Point mutations in a minibinder against a bacterial Lcl C-terminal domain-containing protein

The starting design was a helical minibinder of 79 residues that faced the strands and loops of its target, an Lcl C-terminal domain-containing protein, mainly with helices 3 and 4. The structures and binding effects described here are a prediction model's presumably sensible estimates, and none was measured.

Target sequence: MADRFELVDKMAVLDRETGLMWQREASAERMPWGDGAACIARLNTSGYAGFSDWRFPTRDELAGLILAEEDRQSGLYIDPLFGTQRNCWTSTQSEHHKACYVDFYYGDVYLIEENYANHFVRAVRTQRAG

Starting design: MSKIEKLEEIIELLEKYIEEPEVTEEEVEEVYEKASNVGLRKDDAEQLNDIMTGSGVDGKEKAKQALVLIKNVYKKELK

Structure prediction before any mutation:
């Protein structure tokens, strides 16, 4: 079977099942949800991994990285090609100042108030077919 | 008390408090004190602290968020 994930230039991970390309490491620091857009903008301005079309992943996109079983060495529910950042924001909001995030240590999706939690941001882009 | 028994006690308290119309700051502090004696991983303890000390967040929301966290810890301990 072909491997699902491919490391790209040590900086990004291509998910062959979805055609999505991810930041390999998440952001260097955790941040409030409202800072996520600026974080993404900085990746694009710098041309991270040679691309400028990075964006904030949706709940479903980021949850798609959750493994059915934790990786035995890292203890995380994410492929070991990715960095070990545990909690990552998504762009998906719920009512009244809550946003979805993924906790890769517990392997599930959660809601929390945007301004009183700090999580990492792992950017995504859609790889063009052609 | 064992770590598992401590977690079970905290879950029971949180579930009781969430069913009430309001959760007081005293109830939030009680839960936080009990959780401080569990021996949480550093990452979990930091997340709990963020939840419990959040300014402008009512006690019921703190209790709901704490319950999510504590149940996650509990499930991991049962493995």
């Amino acid at each position: 079977m072909a491997d699902r994930f491919e490391l790209v230039d040590k900086m990004a991970v291509l998910d062959r099942e979805t055609g999505l390309m991810w930041q390999r490491e998440a952001s260097a620091e955790r941040m409030p949800w409202g800072d996520g857009a600026a974080c993404i903008a900085r990746l694009n301005t710098s041309g991270y991994a040679g691309f400028s079309d990075w964006r904030f992943p949706t709940r479903d996109e980021l949850a798609g990285l959750i493994l059915a079983e934790e990786d035995r060495q890292s203890g995380l529910y994410i492929d070991p090609l990715f960095g070990t950042q545990r909690n990552c924001w998504t762009s998906t909001q719920s009512e009244h100042h809550k946003a979805c995030y993924v906790d890769f240590y517990y392997g599930d999706v959660y809601l929390i108030e945007e301004n009183y939690a700090n999580h990492f941001v792992r950017a995504v882009r859609t790889q063009r077919a052609g | 008390m064992s770590k598992i028994e401590k977690l079970e006690e905290i879950i029971e308290l949180l579930e009781k408090y969430i069913e009430e119309p309001e959760v007081t700051e005293e109830e939030v502090e009680e839960v936080y004190e009990k959780a401080s004696n569990v021996g949480l991983r550093k990452d979990d303890a930091e997340q709990l602290n963020d939840i419990m000390t959040g300014s402008g967040v009512d006690g019921k929301e703190k209790a709901k968020q704490a319950l999510v966290l504590i149940k996650n810890v509990y499930k991991k301990e049962l493995k």

From helix 3, binder D44 formed a salt bridge with target R86, and binder I51 rested on target I112. Along helix 4, binder V68, N72 and K76 lay across the target's tyrosines Y105, Y106 and Y110, while binder E61 and K76 paired with target K98 and E70, respectively. Each mutation was made in the current lead, initially this design, and judged against it.

The first mutant, Q to K at position 47 in helix 3, was predicted to be severely damaging. The glutamine had hydrogen-bonded to target Y101, whereas with lysine no reliable binding arrangement emerged. A positive charge may be poorly accommodated here, and the mutation was dropped.

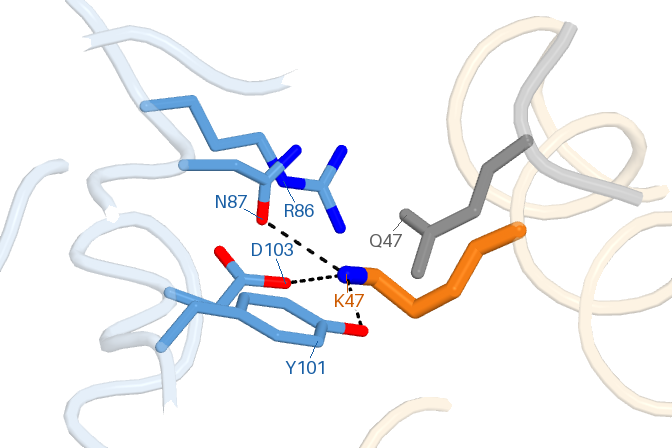
Q to K at position 47 near target R86, N87, Y101 and D103, with the old side chain in gray, the new one in orange and target residues in blue. Each close-up shows one of several predicted models, with close polar atoms joined by dashes; the text counts only contacts that most of the models share.

S to L at position 55, in the loop after helix 3, left computed binding essentially unchanged. The serine had a backbone-mediated hydrogen bond with target Y116, and the leucine made no lasting contact with the target. That bond apparently mattered little, and the current lead kept its serine.

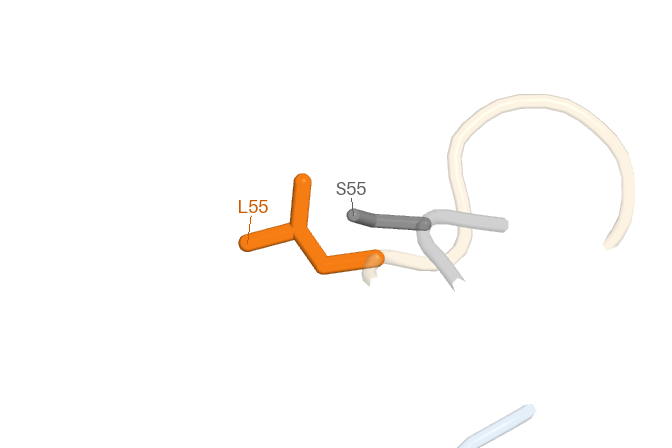
S to L at position 55, with no target residue near enough to be drawn.

With R to I at position 41, in the loop before helix 3, computed binding went up. The arginine had leaned on target Y105 but also brought its positive charge close to target R86. Isoleucine preserved the tyrosine contact without the charge, so relief of repulsion was the likely benefit. This mutant became the current lead.

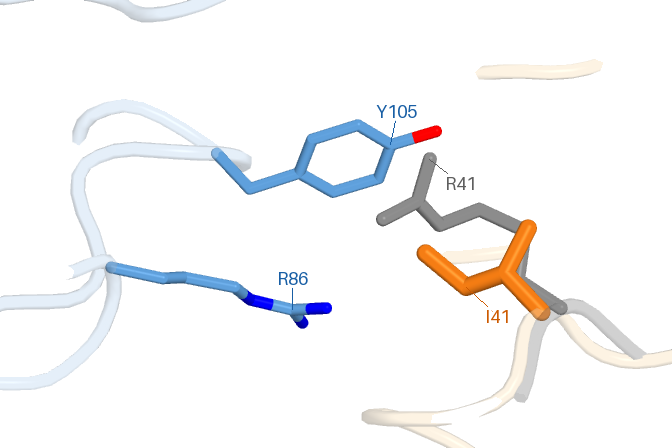
R to I at position 41, beside target R86 and Y105.

D to Y at position 44 in helix 3 sent computed binding sharply down. The aspartate had paired with target R86 while hydrogen-bonding to and resting against target Y106. A bulky, neutral tyrosine cannot form that salt bridge, and the mutant could not be placed on the target with confidence. It was discarded.

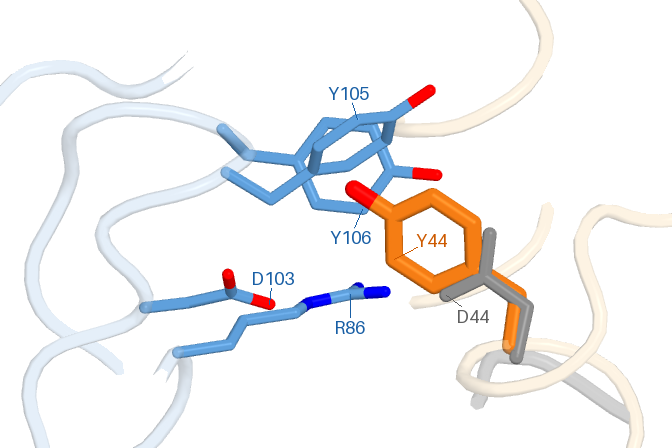
D to Y at position 44, overlaid on the earlier design's pose, with target R86, D103, Y105 and Y106.

Next door, D to Y at position 43 was predicted to be damaging. The aspartate had lain against target R86; the tyrosine touched R30 and N87 of the target as well, but binder Q65 lost its hydrogen bond to the backbone of target L111. The wider contact perhaps failed to make up for removing a negative charge beside arginines. Aspartate was retained.

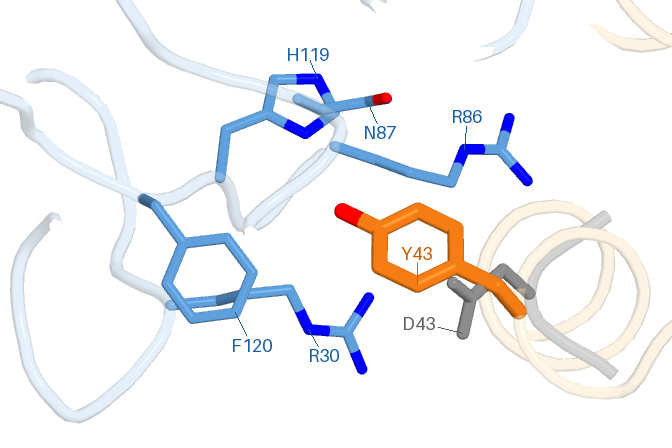
D to Y at position 43, among target R30, R86, N87, H119 and F120.

Q to L at position 47 was predicted to be strongly advantageous. The hydrogen bond to target Y101 disappeared, and the leucine only grazed target Y101, I112 and H119. Such light contacts do not account for so large a gain, although a nonpolar side chain may cost less to shield from water here than an amide. The leucine joined I41 in the current lead.

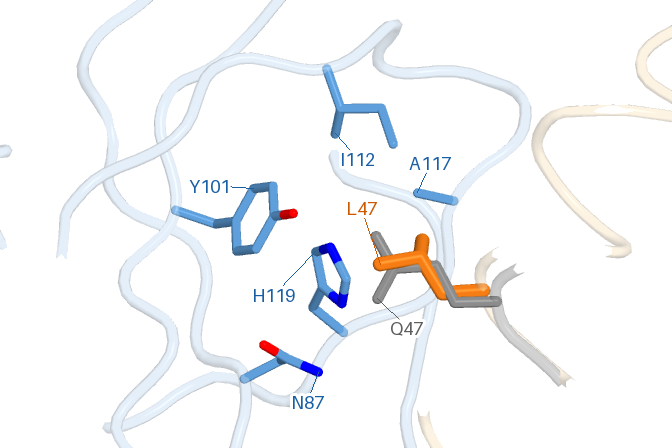
Q to L at position 47, with target N87, Y101, I112, A117 and H119.

At the binder's C terminus, K to Q at position 79 was predicted to be tolerated, with no real change. In the current lead the lysine merely brushed target Y77, and the glutamine found no consistent partner. This end of the chain seemed to contribute little, and the mutation was not adopted.

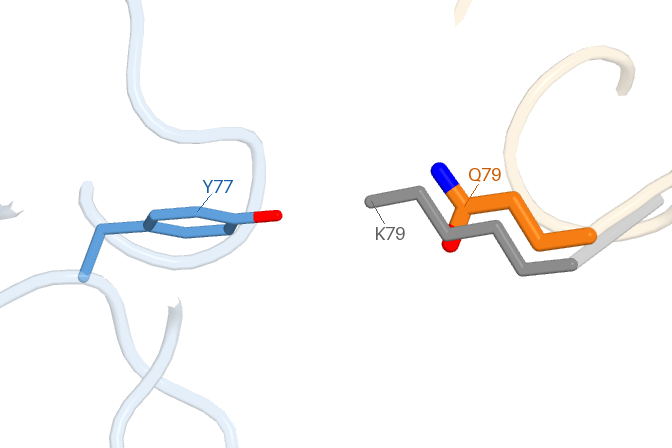
K to Q at position 79, near target Y77.

Computed binding went far down with D to S at position 44. The aspartate's interactions with target R86 and Y106 gave way to a complex with no dependable geometry. Since small serine and large tyrosine fared alike, loss of the carboxylate was a likelier cause than crowding. D44 stayed.

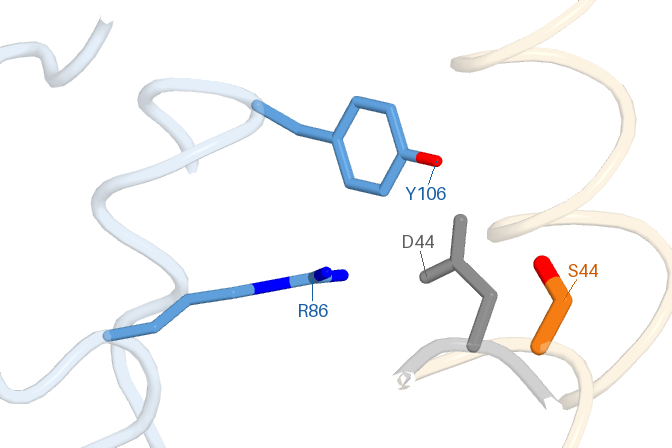
D to S at position 44, overlaid on the earlier design's pose, with target R86 and Y106.

Q to D at position 65 in helix 4 was predicted to be advantageous. The glutamine had hydrogen-bonded to the backbone of target L111 and rested on target I112. Aspartate kept the I112 contact, formed a salt bridge with target K98, and hydrogen-bonded to target Y116 and the backbone of target E113. Binder L47 also settled onto target I112 and binder I51 onto target Y116, although binder K76 lost its bond to the backbone of target Y105. The short, charged side chain probably allowed a closer fit, and it was carried into the current lead.

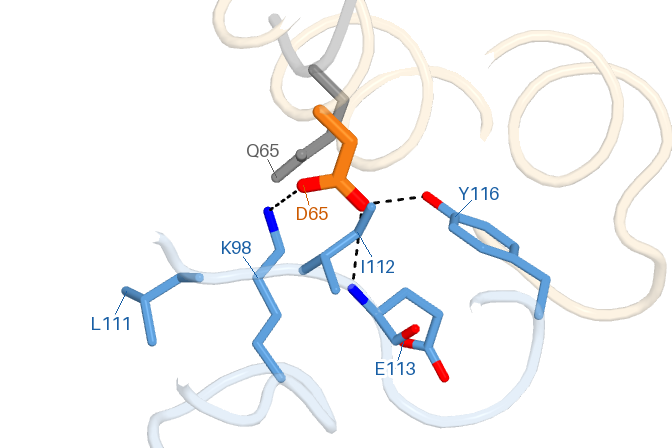
Q to D at position 65, with target K98, L111, I112, E113 and Y116.

D to T at position 50 in helix 3 was predicted to be highly damaging. The aspartate had made only glancing contact with target Y116 and N118, while the threonine sat against Y116. These contacts leave the loss unexplained, though threonine's branched side chain is generally unfavorable in helices. The mutation was set aside.

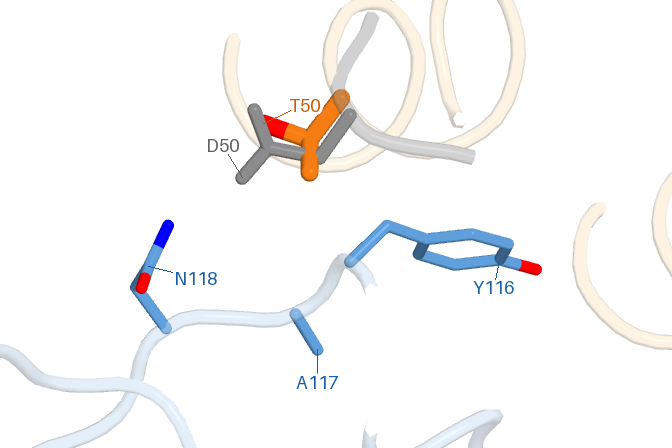
D to T at position 50, facing target Y116, A117 and N118.

For N to Q at position 72 in helix 4, computed binding went down. Both amides lay against target Y106 and Y110 and hydrogen-bonded to Y110, so the contacts offered no explanation. The extra methylene may have made the same interactions harder to achieve. The current lead kept its asparagine.

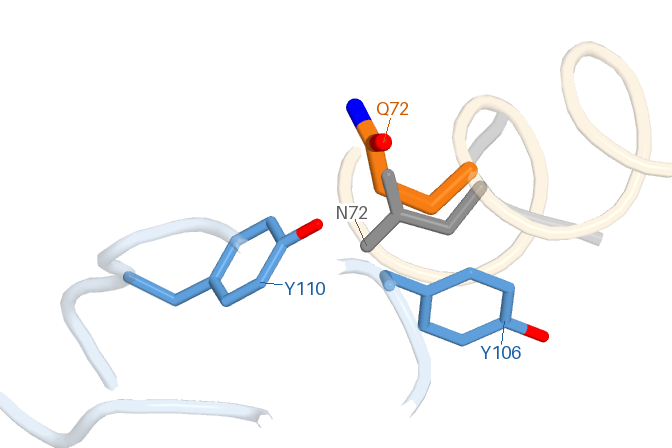
N to Q at position 72, against target Y106 and Y110.

D to Y at position 65 lowered computed binding. The ring contacted target I112, E113 and Y116, but the aspartate's salt bridge and hydrogen bonds were gone. Binder L47, I51 and V57 lost their respective contacts with target I112, Y116 and E113, and binder E61 came near the like-charged E113. Binder K76 regained its bond to the backbone of target Y105, which evidently did not compensate. The ring may have propped the surfaces apart, and it was not kept.

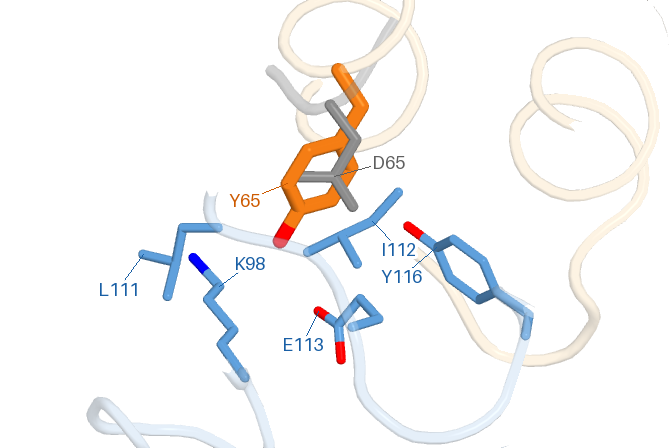
D to Y at position 65, with target K98, L111, I112, E113 and Y116.

I to L at position 51 in helix 3 brought a steep fall in computed binding. Isoleucine had touched both I112 and Y116 of the target, but leucine reached only I112. Binder D65 also lost its hydrogen bond to Y116, and binder D43 its contact with target R86. Because the side chains are isomers, shape rather than hydrophobicity was presumably decisive. I51 was retained.

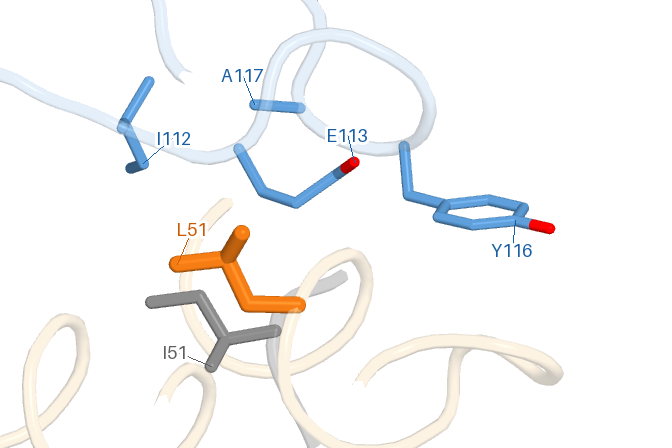
I to L at position 51, near target I112, E113, Y116 and A117.

D to E at position 65 was predicted to be damaging. Glutamate maintained the salt bridge with target K98, the contact with target I112 and the bond to the backbone of target E113. However, the hydrogen bond to target Y116 was lost, as was binder I51's contact with that tyrosine. Together with glutamine and tyrosine, this suggested that the site favored shortness as well as negative charge. D65 remained.

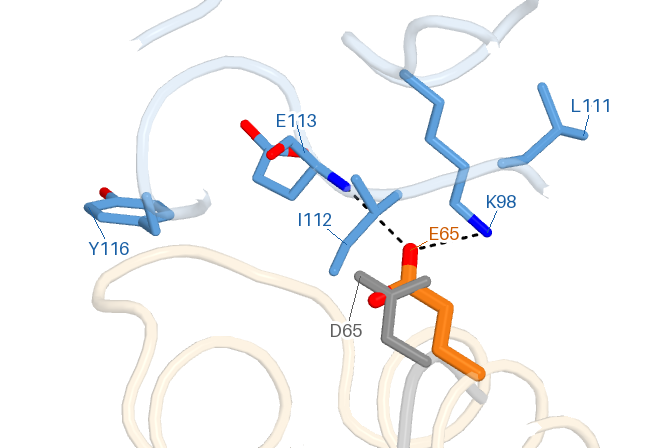
D to E at position 65, with target K98, L111, I112, E113 and Y116.

Computed binding went down steeply with L to R at position 47. Arginine kept the leucine's contacts with target I112 and H119, lay against target Y101 and hydrogen-bonded to target N87 and Y101, but its charge approached target R86. Repulsion and the cost of burying a charge probably outweighed the new bonds, consistent with the lysine result. Leucine stayed in the current lead.

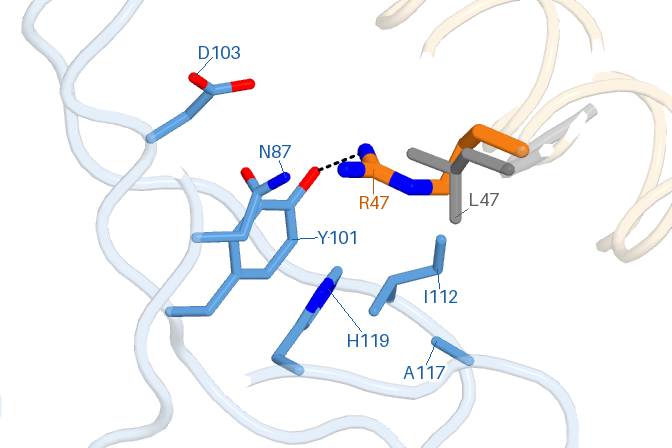
L to R at position 47, with target N87, Y101, D103, I112, A117 and H119.

N to Y at position 72 was predicted to be severely damaging. The tyrosine still lay against target Y106 and Y110, but hydrogen-bonded to target D108 instead of Y110. As with glutamine, a larger side chain seemed to fit poorly against these rings, and the mutation was dropped.

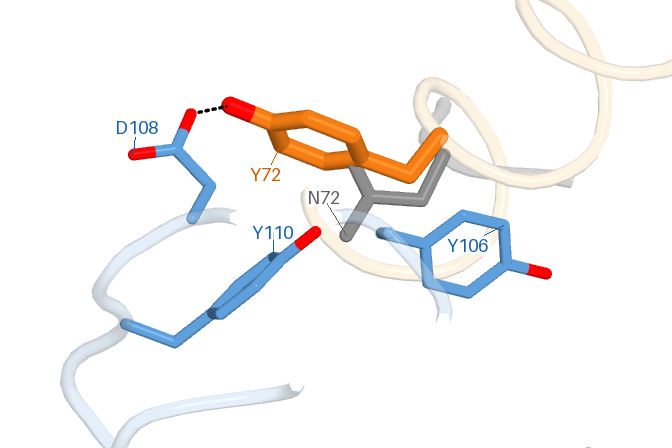
N to Y at position 72, with target Y106, D108 and Y110.

The best design overall combined R to I at position 41, Q to L at position 47 and Q to D at position 65. Its interface was modelled with confidence, and its computed binding was far above that of the starting design.

Final design: MSKIEKLEEIIELLEKYIEEPEVTEEEVEEVYEKASNVGLIKDDAELLNDIMTGSGVDGKEKAKDALVLIKNVYKKELK

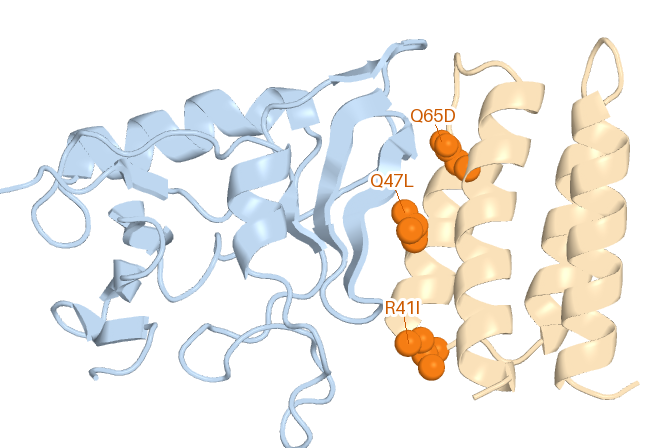
The whole final complex, with the target in pale blue, the binder in pale orange and the side chains that differ from the start as orange spheres.

For this target, the predictions favored short acidic side chains opposite its basic residues: aspartate at binder position 44 for R86, at 43 for R30 and R86, and at 65 for K98, where it also reached Y116 and the E113 backbone. They favored nonpolar side chains between and beside these anchors, with binder L47 on target I112 and H119, binder I51 spanning target I112 and Y116, and binder I41 on target Y105. Compact asparagine at binder position 72 best suited target Y106 and Y110. Binder E46, V57, E61, K62, V68 and K76 completed the modelled interface but were not varied, while positions 55 and 79 were indifferent to the substitutions tried. The predictions argued against positive charge near target R86, especially at binder position 47, against replacing D43, D44 or D50 with the neutral residues tested, against leucine at 51, and against longer or bulkier side chains at 65 and 72.